A binder for this site has to cover exposed hydrophobic side chains on a set of helices while accommodating the lysines, arginines and polar groups scattered among them. The target was large ribosomal subunit protein uL29 from Candidatus Yanofskybacteria, and the binder was a 91-residue helical miniprotein. All structures and binding outcomes here were computed, with no measured affinities behind them.

Target sequence: MKYTDIQDKEVSELQEMLKDARLKLGKLNFELKSKTLKNVSQVGATKRFIAQIMTALNVKSDQPPTVK

Starting binder: MSKELEKLIIKLILKEMRENNPKFNEYWDERDKLIEELEEKGISEEEKEEKVNEFTLKFFERLSEEEWEEFLKSLDKAIESALKKLKKASQ

In silico complex, binder last:
């Protein structure tokens, strides 16, 4: 998922995405330690994804309310 | 959820993170400084976003596994706390 896709998500969606990503990271770390993880780059990608979600949350907090 | 409530929830989450996770607070201060420098240079919003994302990635890539665990634990608690405070405020 691209950062621009993350930026457009509502806060409730971002919160669920963070929760899911935290669970995914835990599973990936377990698979890495047990040497069952085939695509080790997923660990870094998941961490990067979480950091991008945090950035998107900050951008949303700084935006003025928009008139629709 | 209204846009005002979303902004309030986000502000509460970020406040809790800065108060309870020193590494996140360090990240935030450095991020704010970078943004101020880029805005003084008058660069485009697209370029500013790209540079902030690069900084964010590099900062978080340098965290130890212990620091990452503390970050995620703090984040979980901050989200929970922010939602609880917002629920009380809406009574």
């Amino acid at each position: 998922m691209k950062y621009t896709d993350i930026q457009d998500k509502e806060v409730s969606e971002l919160q669920e995405m963070l929760k899911d990503a935290r669970l995914k990271l835990g599973k990936l770390n377990f698979e890495l330690k047990s040497k069952t993880l085939k695509n080790v780059s997923q660990v870094g990608a998941t961490k990067r994804f979480i950091a991008q979600i945090m950035t998107a949350l900050n951008v949303k907090s700084d935006q003025p309310p928009t008139v629709k | 959820m209204s846009k005002e409530l979303e902004k309030l929830i986000i502000k509460l989450i970020l406040k809790e993170m800065r108060e309870n996770n020193p590494k996140f607070n360090e990240y935030w201060d450095e991020r704010d400084k970078l943004i101020e420098e880029l805005e003084e240079k008058g660069i485009s919003e697209e370029e500013k976003e790209e540079k902030v994302n690069e900084f964010t990635l590099k900062f978080f890539e340098r965290l130890s596994e212990e620091e990452w665990e503390e970050f995620l634990k703090s984040l979980d608690k901050a989200i929970e706390s922010a939602l609880k405070k917002l629920k009380k405020a809406s009574q």

Each design added swaps to the template, meaning the best binder so far, and was compared with it. Swaps are always in the binder, and in each contact I name the binder residue first and its target partner second.

With K7L+L75H, the complex was predicted to be about as tight as the starting one, which remained the template. Leu7 lost the hydrogen bond that Lys7 had made from helix 1 to the target's Gln63 backbone. On helix 4, His75 kept Leu18 but traded packing against Met54 for a hydrogen bond to Arg22.

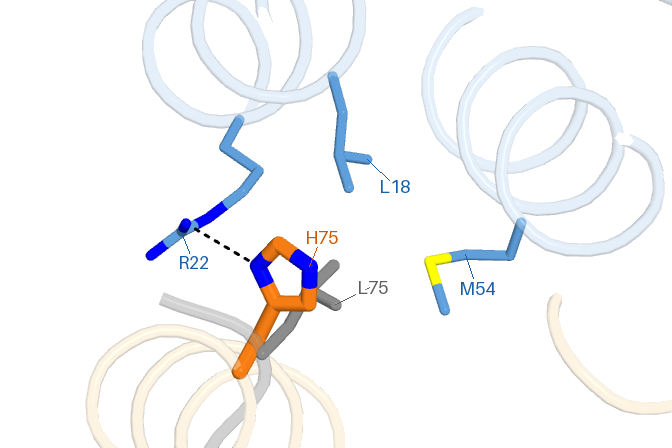
L75H beside target Leu18, Arg22 and Met54, with the old side chain gray, the new one orange and target residues blue. Dashes in these pictures mark polar contacts in a single prediction; only those that persist from model to model count as bonds in the text.

Taken together, L14E+V52I appeared to favor binding in the model and became the template. Ile52 on helix 3 lay against Thr55 and Asn58, where valine had only grazed Thr55. Position 14 gave up its contact with Asn58. The binder also repositioned, bringing Ile9 onto Val11 and Tyr27 onto Met54, so the benefit may have come from the overall fit.

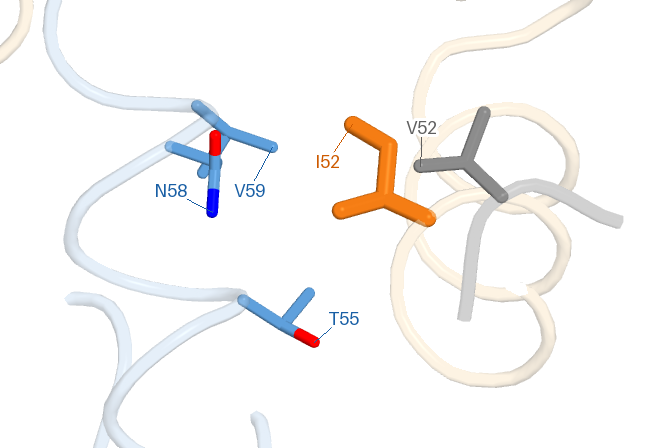
V52I with target Thr55, Asn58 and Val59, the old binder superimposed on the new pose.

Per the model, I10T+R31L+F71E probably lowered affinity sharply, and it was discarded. No reliable binding arrangement emerged. In the template, Ile10 had rested on Leu57 and Asn58, and Arg31 on helix 2 had hydrogen-bonded to Asn58. Phe71 had no consistent target contact, though a charge there might have disturbed the binder's own core.

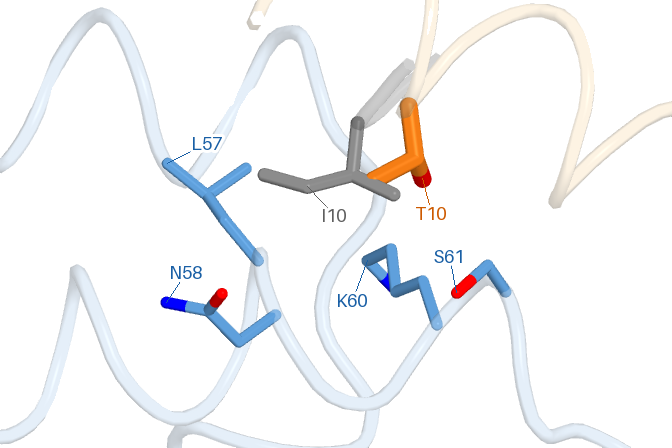
I10T overlaid on the earlier pose, near target Leu57, Asn58, Lys60 and Ser61.

For E45D+E49D, predicted binding stayed put, as did the template. Both swaps shortened acids on helix 3. Asp49 kept its contact with Tyr3 and added hydrogen bonds to Tyr3 and Gln7, while Asp45 only brushed Gln63. Such exposed bonds may gain little over bonds to water.

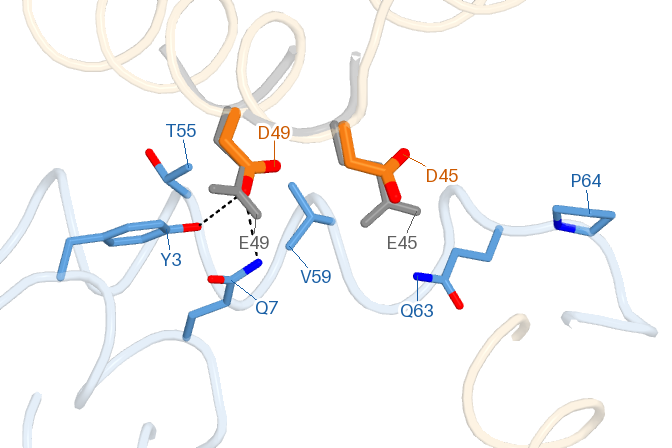
E49D and E45D with target residues including Tyr3, Gln7 and Gln63.

T56N+W68M brought a computed gain in binding and was carried forward. Asn56 on helix 3 kept threonine's contacts with Ala51 and Met54 and added a hydrogen bond to Thr55. Met68 on helix 4 still covered Leu25 and Ile50 but no longer reached Lys47, and Phe60 picked up Met54. Either the added bond or the slimmer, more flexible side chain could have helped.

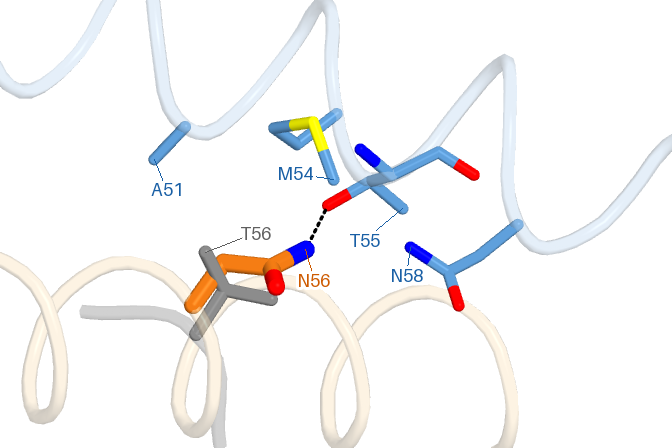
T56N among target Ala51, Met54, Thr55 and Asn58.

The model suggested that R31L+L57Q greatly hindered recognition, so the template stood. Leu31 touched Asn58 but could not hydrogen-bond to it as arginine had. On helix 3, Gln57 kept Ala51 but lost leucine's contact with Arg48. The binder moved, and helix 1 lost contacts with Val11, Ser61 and Pro65.

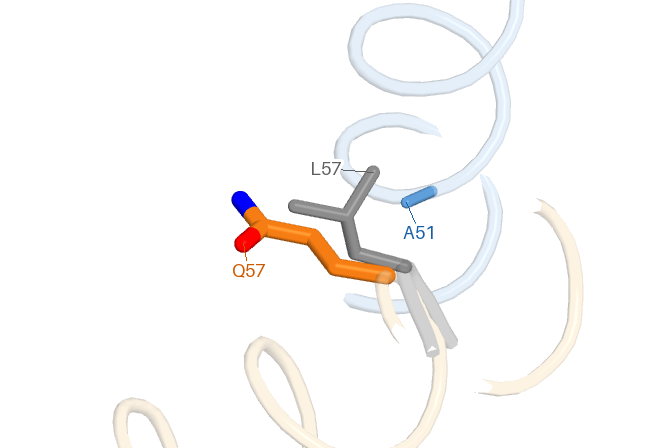
L57Q beside target Ala51, the old binder superimposed on the new pose.

The complex bearing R31N+L72F was predicted to be much looser and was dropped. Asn31 still hydrogen-bonded to Asn58, and Phe72 on helix 4 added Leu18 to leucine's partners, Arg22 and Ile50. Those contacts did not explain the loss. Elsewhere, Phe60 left Ile50 and Ile52 left Asn58, perhaps because the ring was too bulky for the close fit.

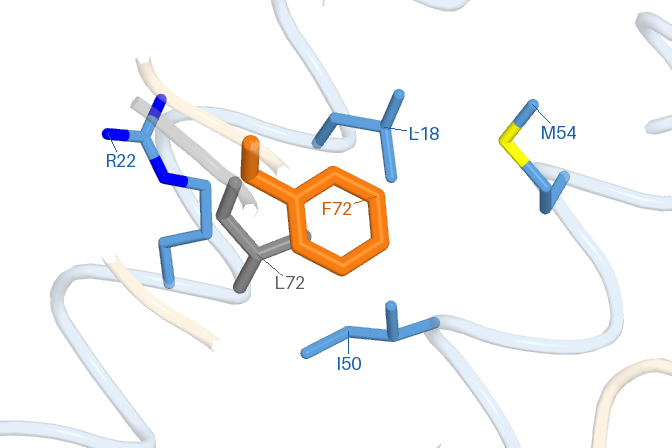
L72F among target Leu18, Arg22, Ile50 and Met54.

As a pair, I10M+R31T appeared to disfavor binding strongly in the model and was not kept. Ile10 had sat against Leu57, Asn58 and Ser61, whereas Met10 ended up at Lys47 in a rearranged complex. Thr31 had no lasting contact, and the salt bridge from Lys48 to Asp62 disappeared. Changing two neighbors of the target's Asn58 together may have unseated the binder.

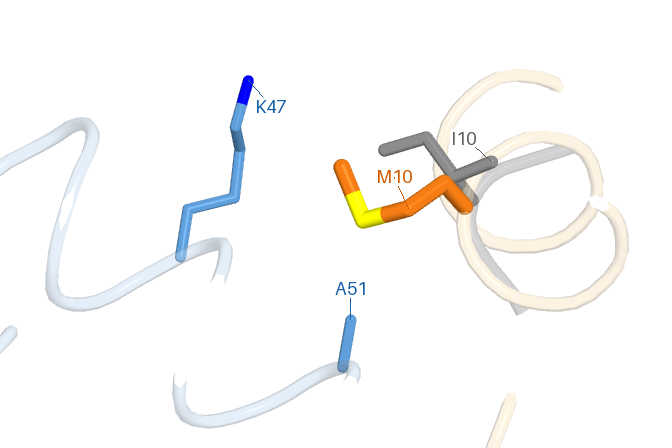
I10M with target Lys47 and Ala51, the old binder superimposed on the new pose.

Per the model, I10V+N53Y+D76I probably boosted affinity, making it the new template. Val10 kept Leu57 and Ser61 while releasing Asn58. Tyr53 on helix 3 exchanged several of asparagine's hydrogen bonds for packing against Ala51 and Gln52, retaining its backbone bond to Thr55. On helix 4, Ile76 gave up one bond to Gln15 and spread from Lys19 onto Leu18 and Arg22. Lysine and arginine have long hydrocarbon stems, so burying more nonpolar surface plausibly helped, though no swap was isolated.

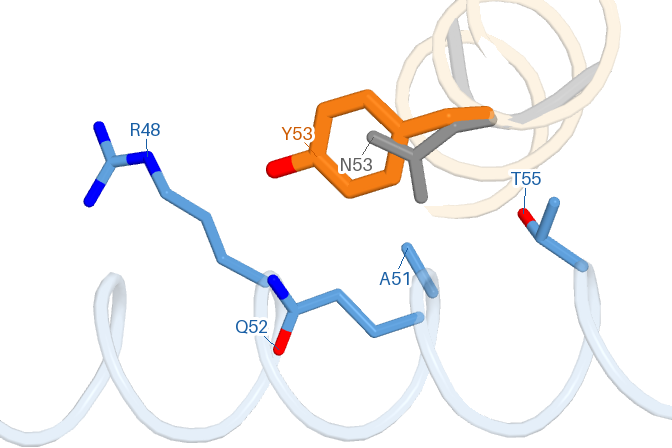
N53Y against target Arg48, Ala51, Gln52 and Thr55.

With I9V+E49N+K73E, computed binding held level and the template was retained. Val9 still met Val11, and Asn49 kept Tyr3 but lost the bond to Gln7. Glu73 on helix 4 turned a like-charge approach to Arg22 into a salt bridge, with no net benefit.

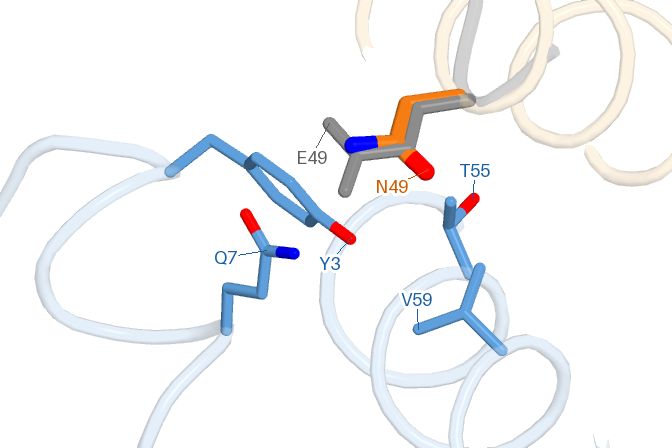
E49N near target Tyr3, Gln7, Thr55 and Val59.

R31L+K48R made no appreciable difference to predicted binding and was set aside. Leu31 kept touching Asn58 but lost arginine's hydrogen bonds to Asn58 and Ser61. Arg48 on helix 3 preserved the salt bridge to Asp62 and added packing there. Arg31 was evidently replaceable in this setting, which cast suspicion on the swaps that had accompanied R31L earlier.

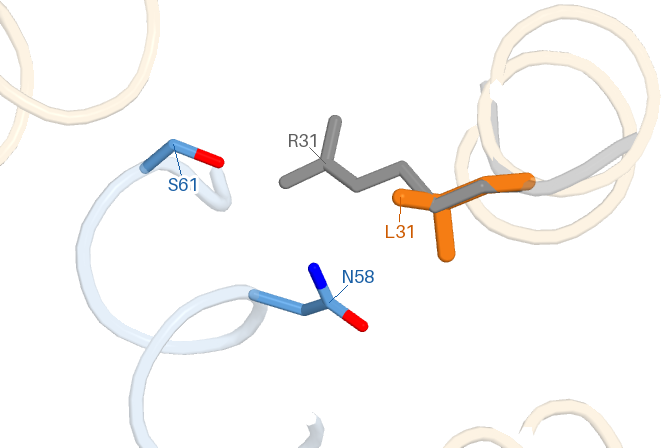
R31L beside target Asn58 and Ser61.

The model suggested that K48R+M68K+E80D severely hindered recognition, leaving the template in place. It found no convincing complex. K48R had just been tolerated, and Glu80 had hardly reached Gln15. My suspect was M68K, which put a positive charge where methionine had covered Leu25 and Ile50, near the target's Lys47.

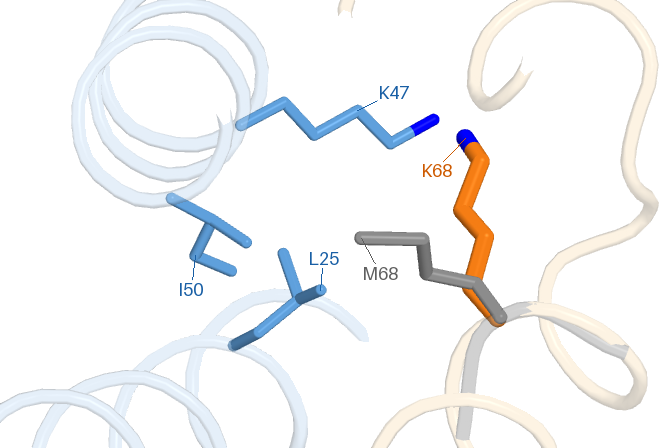
M68K overlaid on the earlier pose, with target Leu25, Lys47 and Ile50.

The complex carrying K7R+I52V+K73E was predicted to be no different, so the template stayed. Arg7 hydrogen-bonded to the backbone of Ser61 instead of Gln63, and Val52 touched Val59 as well as Thr55. Glu73 again paired with Arg22 without an overall gain. The return to valine also argued that Ile52 was not essential by this stage.

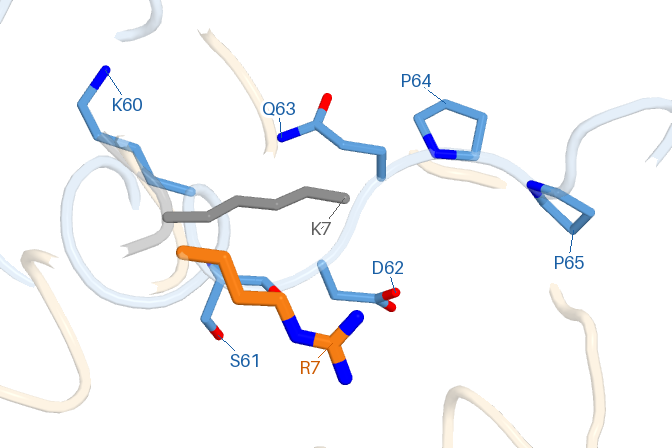
K7R along the target stretch from Lys60 to Pro65.

Together, E6D+E49D+E65R appeared to disfavor binding heavily in the model and was rejected. No dependable pose was obtained. Glu6 on helix 1 had formed a salt bridge with Lys60, and Glu65 on helix 4 another with Lys33. Since E49D had been tolerated before, shortening the first acid or reversing the second's charge was the likelier cause.

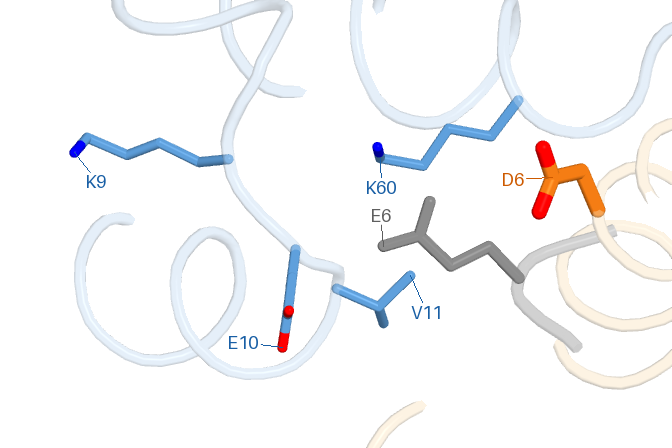
E6D overlaid on the earlier pose, near target Lys9, Glu10, Val11 and Lys60.

Per the model, V10Y+L57G+I76D probably cut affinity steeply, and it was not adopted. Tyr10 added packing and a hydrogen bond at Asn58. Gly57, however, lost Arg48 and scarcely reached Ala51, and glycine also tends to destabilize helices. Asp76 gained a salt bridge to Lys19 and a bond to Gln15 but uncovered Leu18 and Arg22. The new polar contacts apparently could not replace the lost packing.

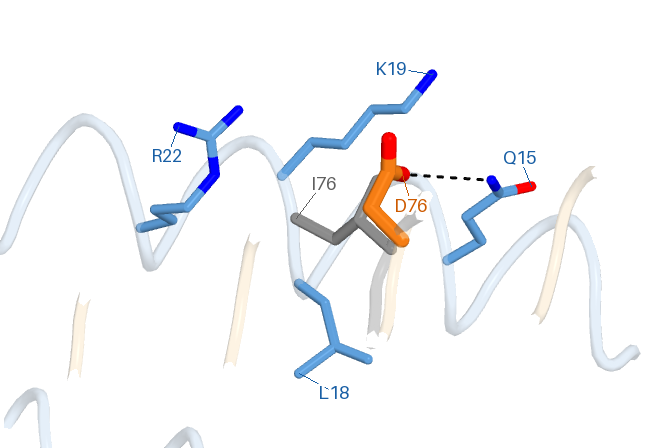
I76D with target Gln15, Leu18, Lys19 and Arg22.

For I9Y+I13V, predicted binding went down, and the template was unchanged. Tyr9 met Val11 as isoleucine had, but Val13 no longer reached the target's Leu57. Loosening that hydrophobic contact on helix 1 was one plausible cause, and the bulk of tyrosine another.

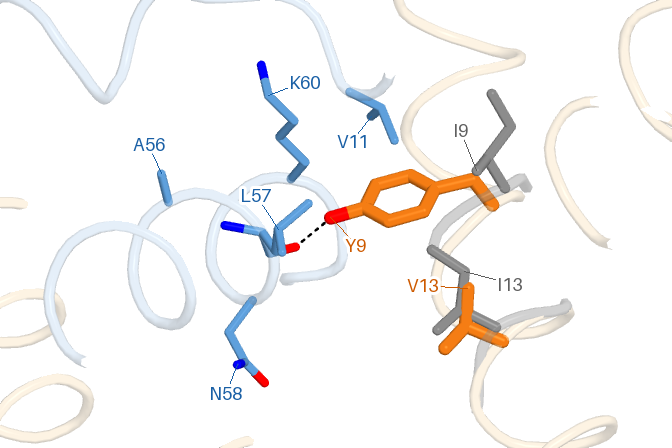
I9Y and I13V with target residues including Val11 and Leu57.

E4D+M68Q+E80M produced no real change in computed binding and was passed over. Positions 4 and 80 had little or no target contact before or after. Gln68 only skimmed Leu25 and Lys47, while Phe60 moved onto those two from Ala51 and Met54, possibly compensating. Tolerance of neutral glutamine hinted that charge had been the trouble with Lys68.

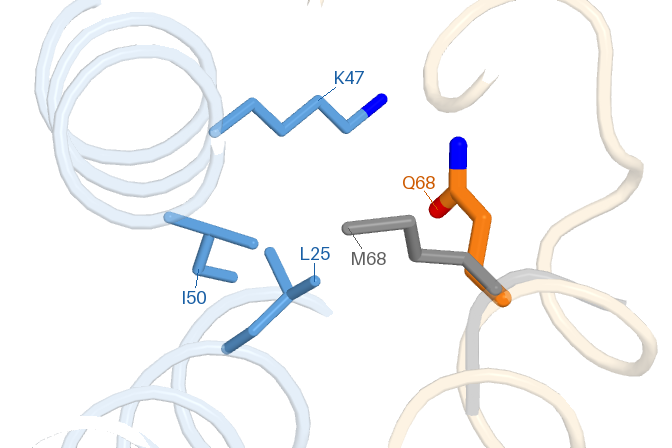
M68Q near target Leu25, Lys47 and Ile50.

The model suggested that I35M+F59Y+E69D enhanced recognition, and it became the template. Met35 reached from helix 2 to Asp62, where isoleucine had made no stable contact. Asp69 on helix 4 kept glutamate's salt bridge to Arg22 without the accompanying packing. Tyr59, like phenylalanine, stayed off the target. Ile52 regained Asn58 and Tyr53 gained Arg48, so part of the benefit may have been indirect.

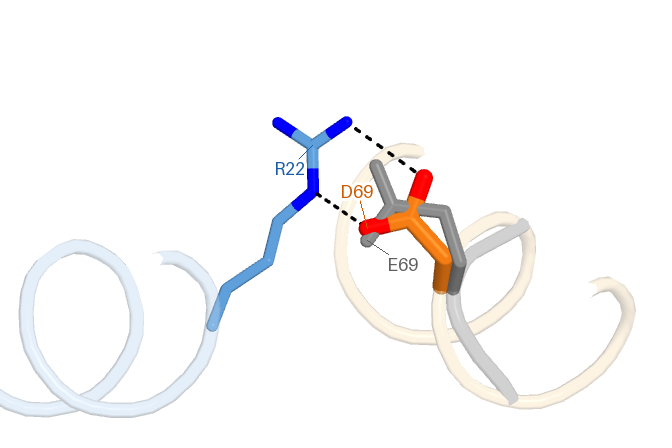
E69D beside target Arg22.

The complex with E4D+L72F was predicted to be looser and was not kept. Asp4 lost only faint contacts with Pro65 and Thr66. Phe72 retained Ile50 and gained Leu18 and Met54, but left Arg22. E4D had already appeared in a neutral design, whereas both designs containing L72F fell back, suggesting that leucine fitted this spot better.

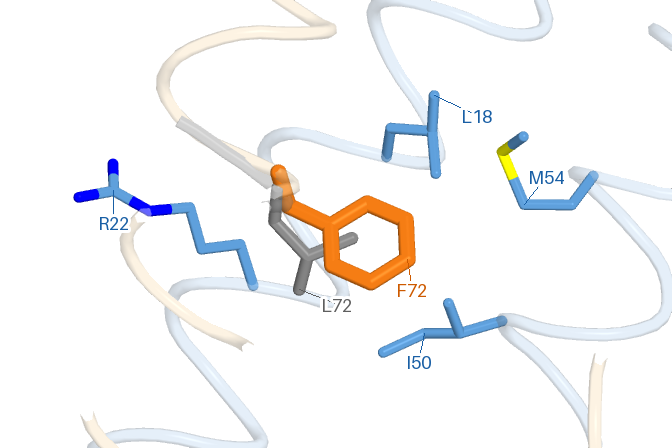
L72F with target Leu18, Arg22, Ile50 and Met54.

The best design overall carried L14E+V52I, T56N+W68M, I10V+N53Y+D76I and I35M+F59Y+E69D. It was predicted to bind far better than the start, with a confidently modelled interface.

Final binder: MSKELEKLIVKLIEKEMRENNPKFNEYWDERDKLMEELEEKGISEEEKEEKIYEFNLKYFERLSEEEMDEFLKSLIKAIESALKKLKKASQ

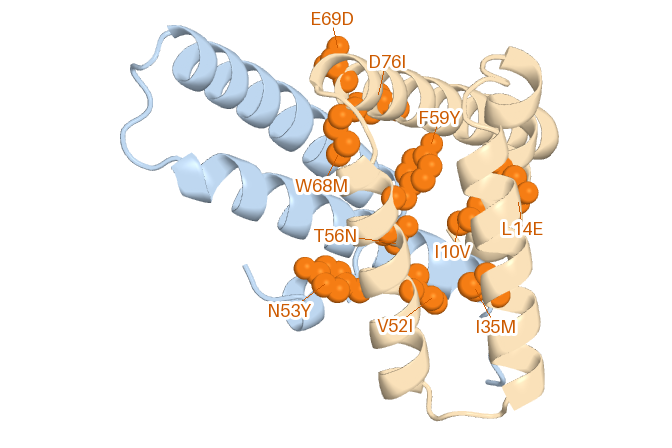
The whole final complex, with the target pale blue, the binder pale orange and side chains changed from the start as orange spheres.

For this target, the predictions favored well-fitted nonpolar side chains on binder helices 3 and 4. Tyr53, Leu57 and Phe60 covered the target's Arg48, Ile50, Ala51 and Met54, with Asn56 hydrogen-bonding to Thr55. Met68, Leu72, Leu75 and Ile76 covered Leu18, Leu25, Ile50, Met54 and the stems of Lys19 and Arg22. On helix 1, compact branched residues at 9 and 10 suited Val11 and the region around Ser61, and isoleucine looked the safer choice at 13.

Around the edge, the favored designs paired Glu6 with Lys60, Glu65 with Lys33, Asp69 with Arg22, and a basic residue at 48 with Asp62. Tyr27 and Arg31 hydrogen-bonded to Asn58, although leucine could substitute at 31 in one setting. Extra polar contacts from 49 or 73 brought no predicted net gain.

The predictions argued against glycine or glutamine at 57, phenylalanine at 72, positive charge at 65 or 68, and threonine, methionine or tyrosine at 10. All of those came in combined swaps, so they are cautions rather than isolated effects.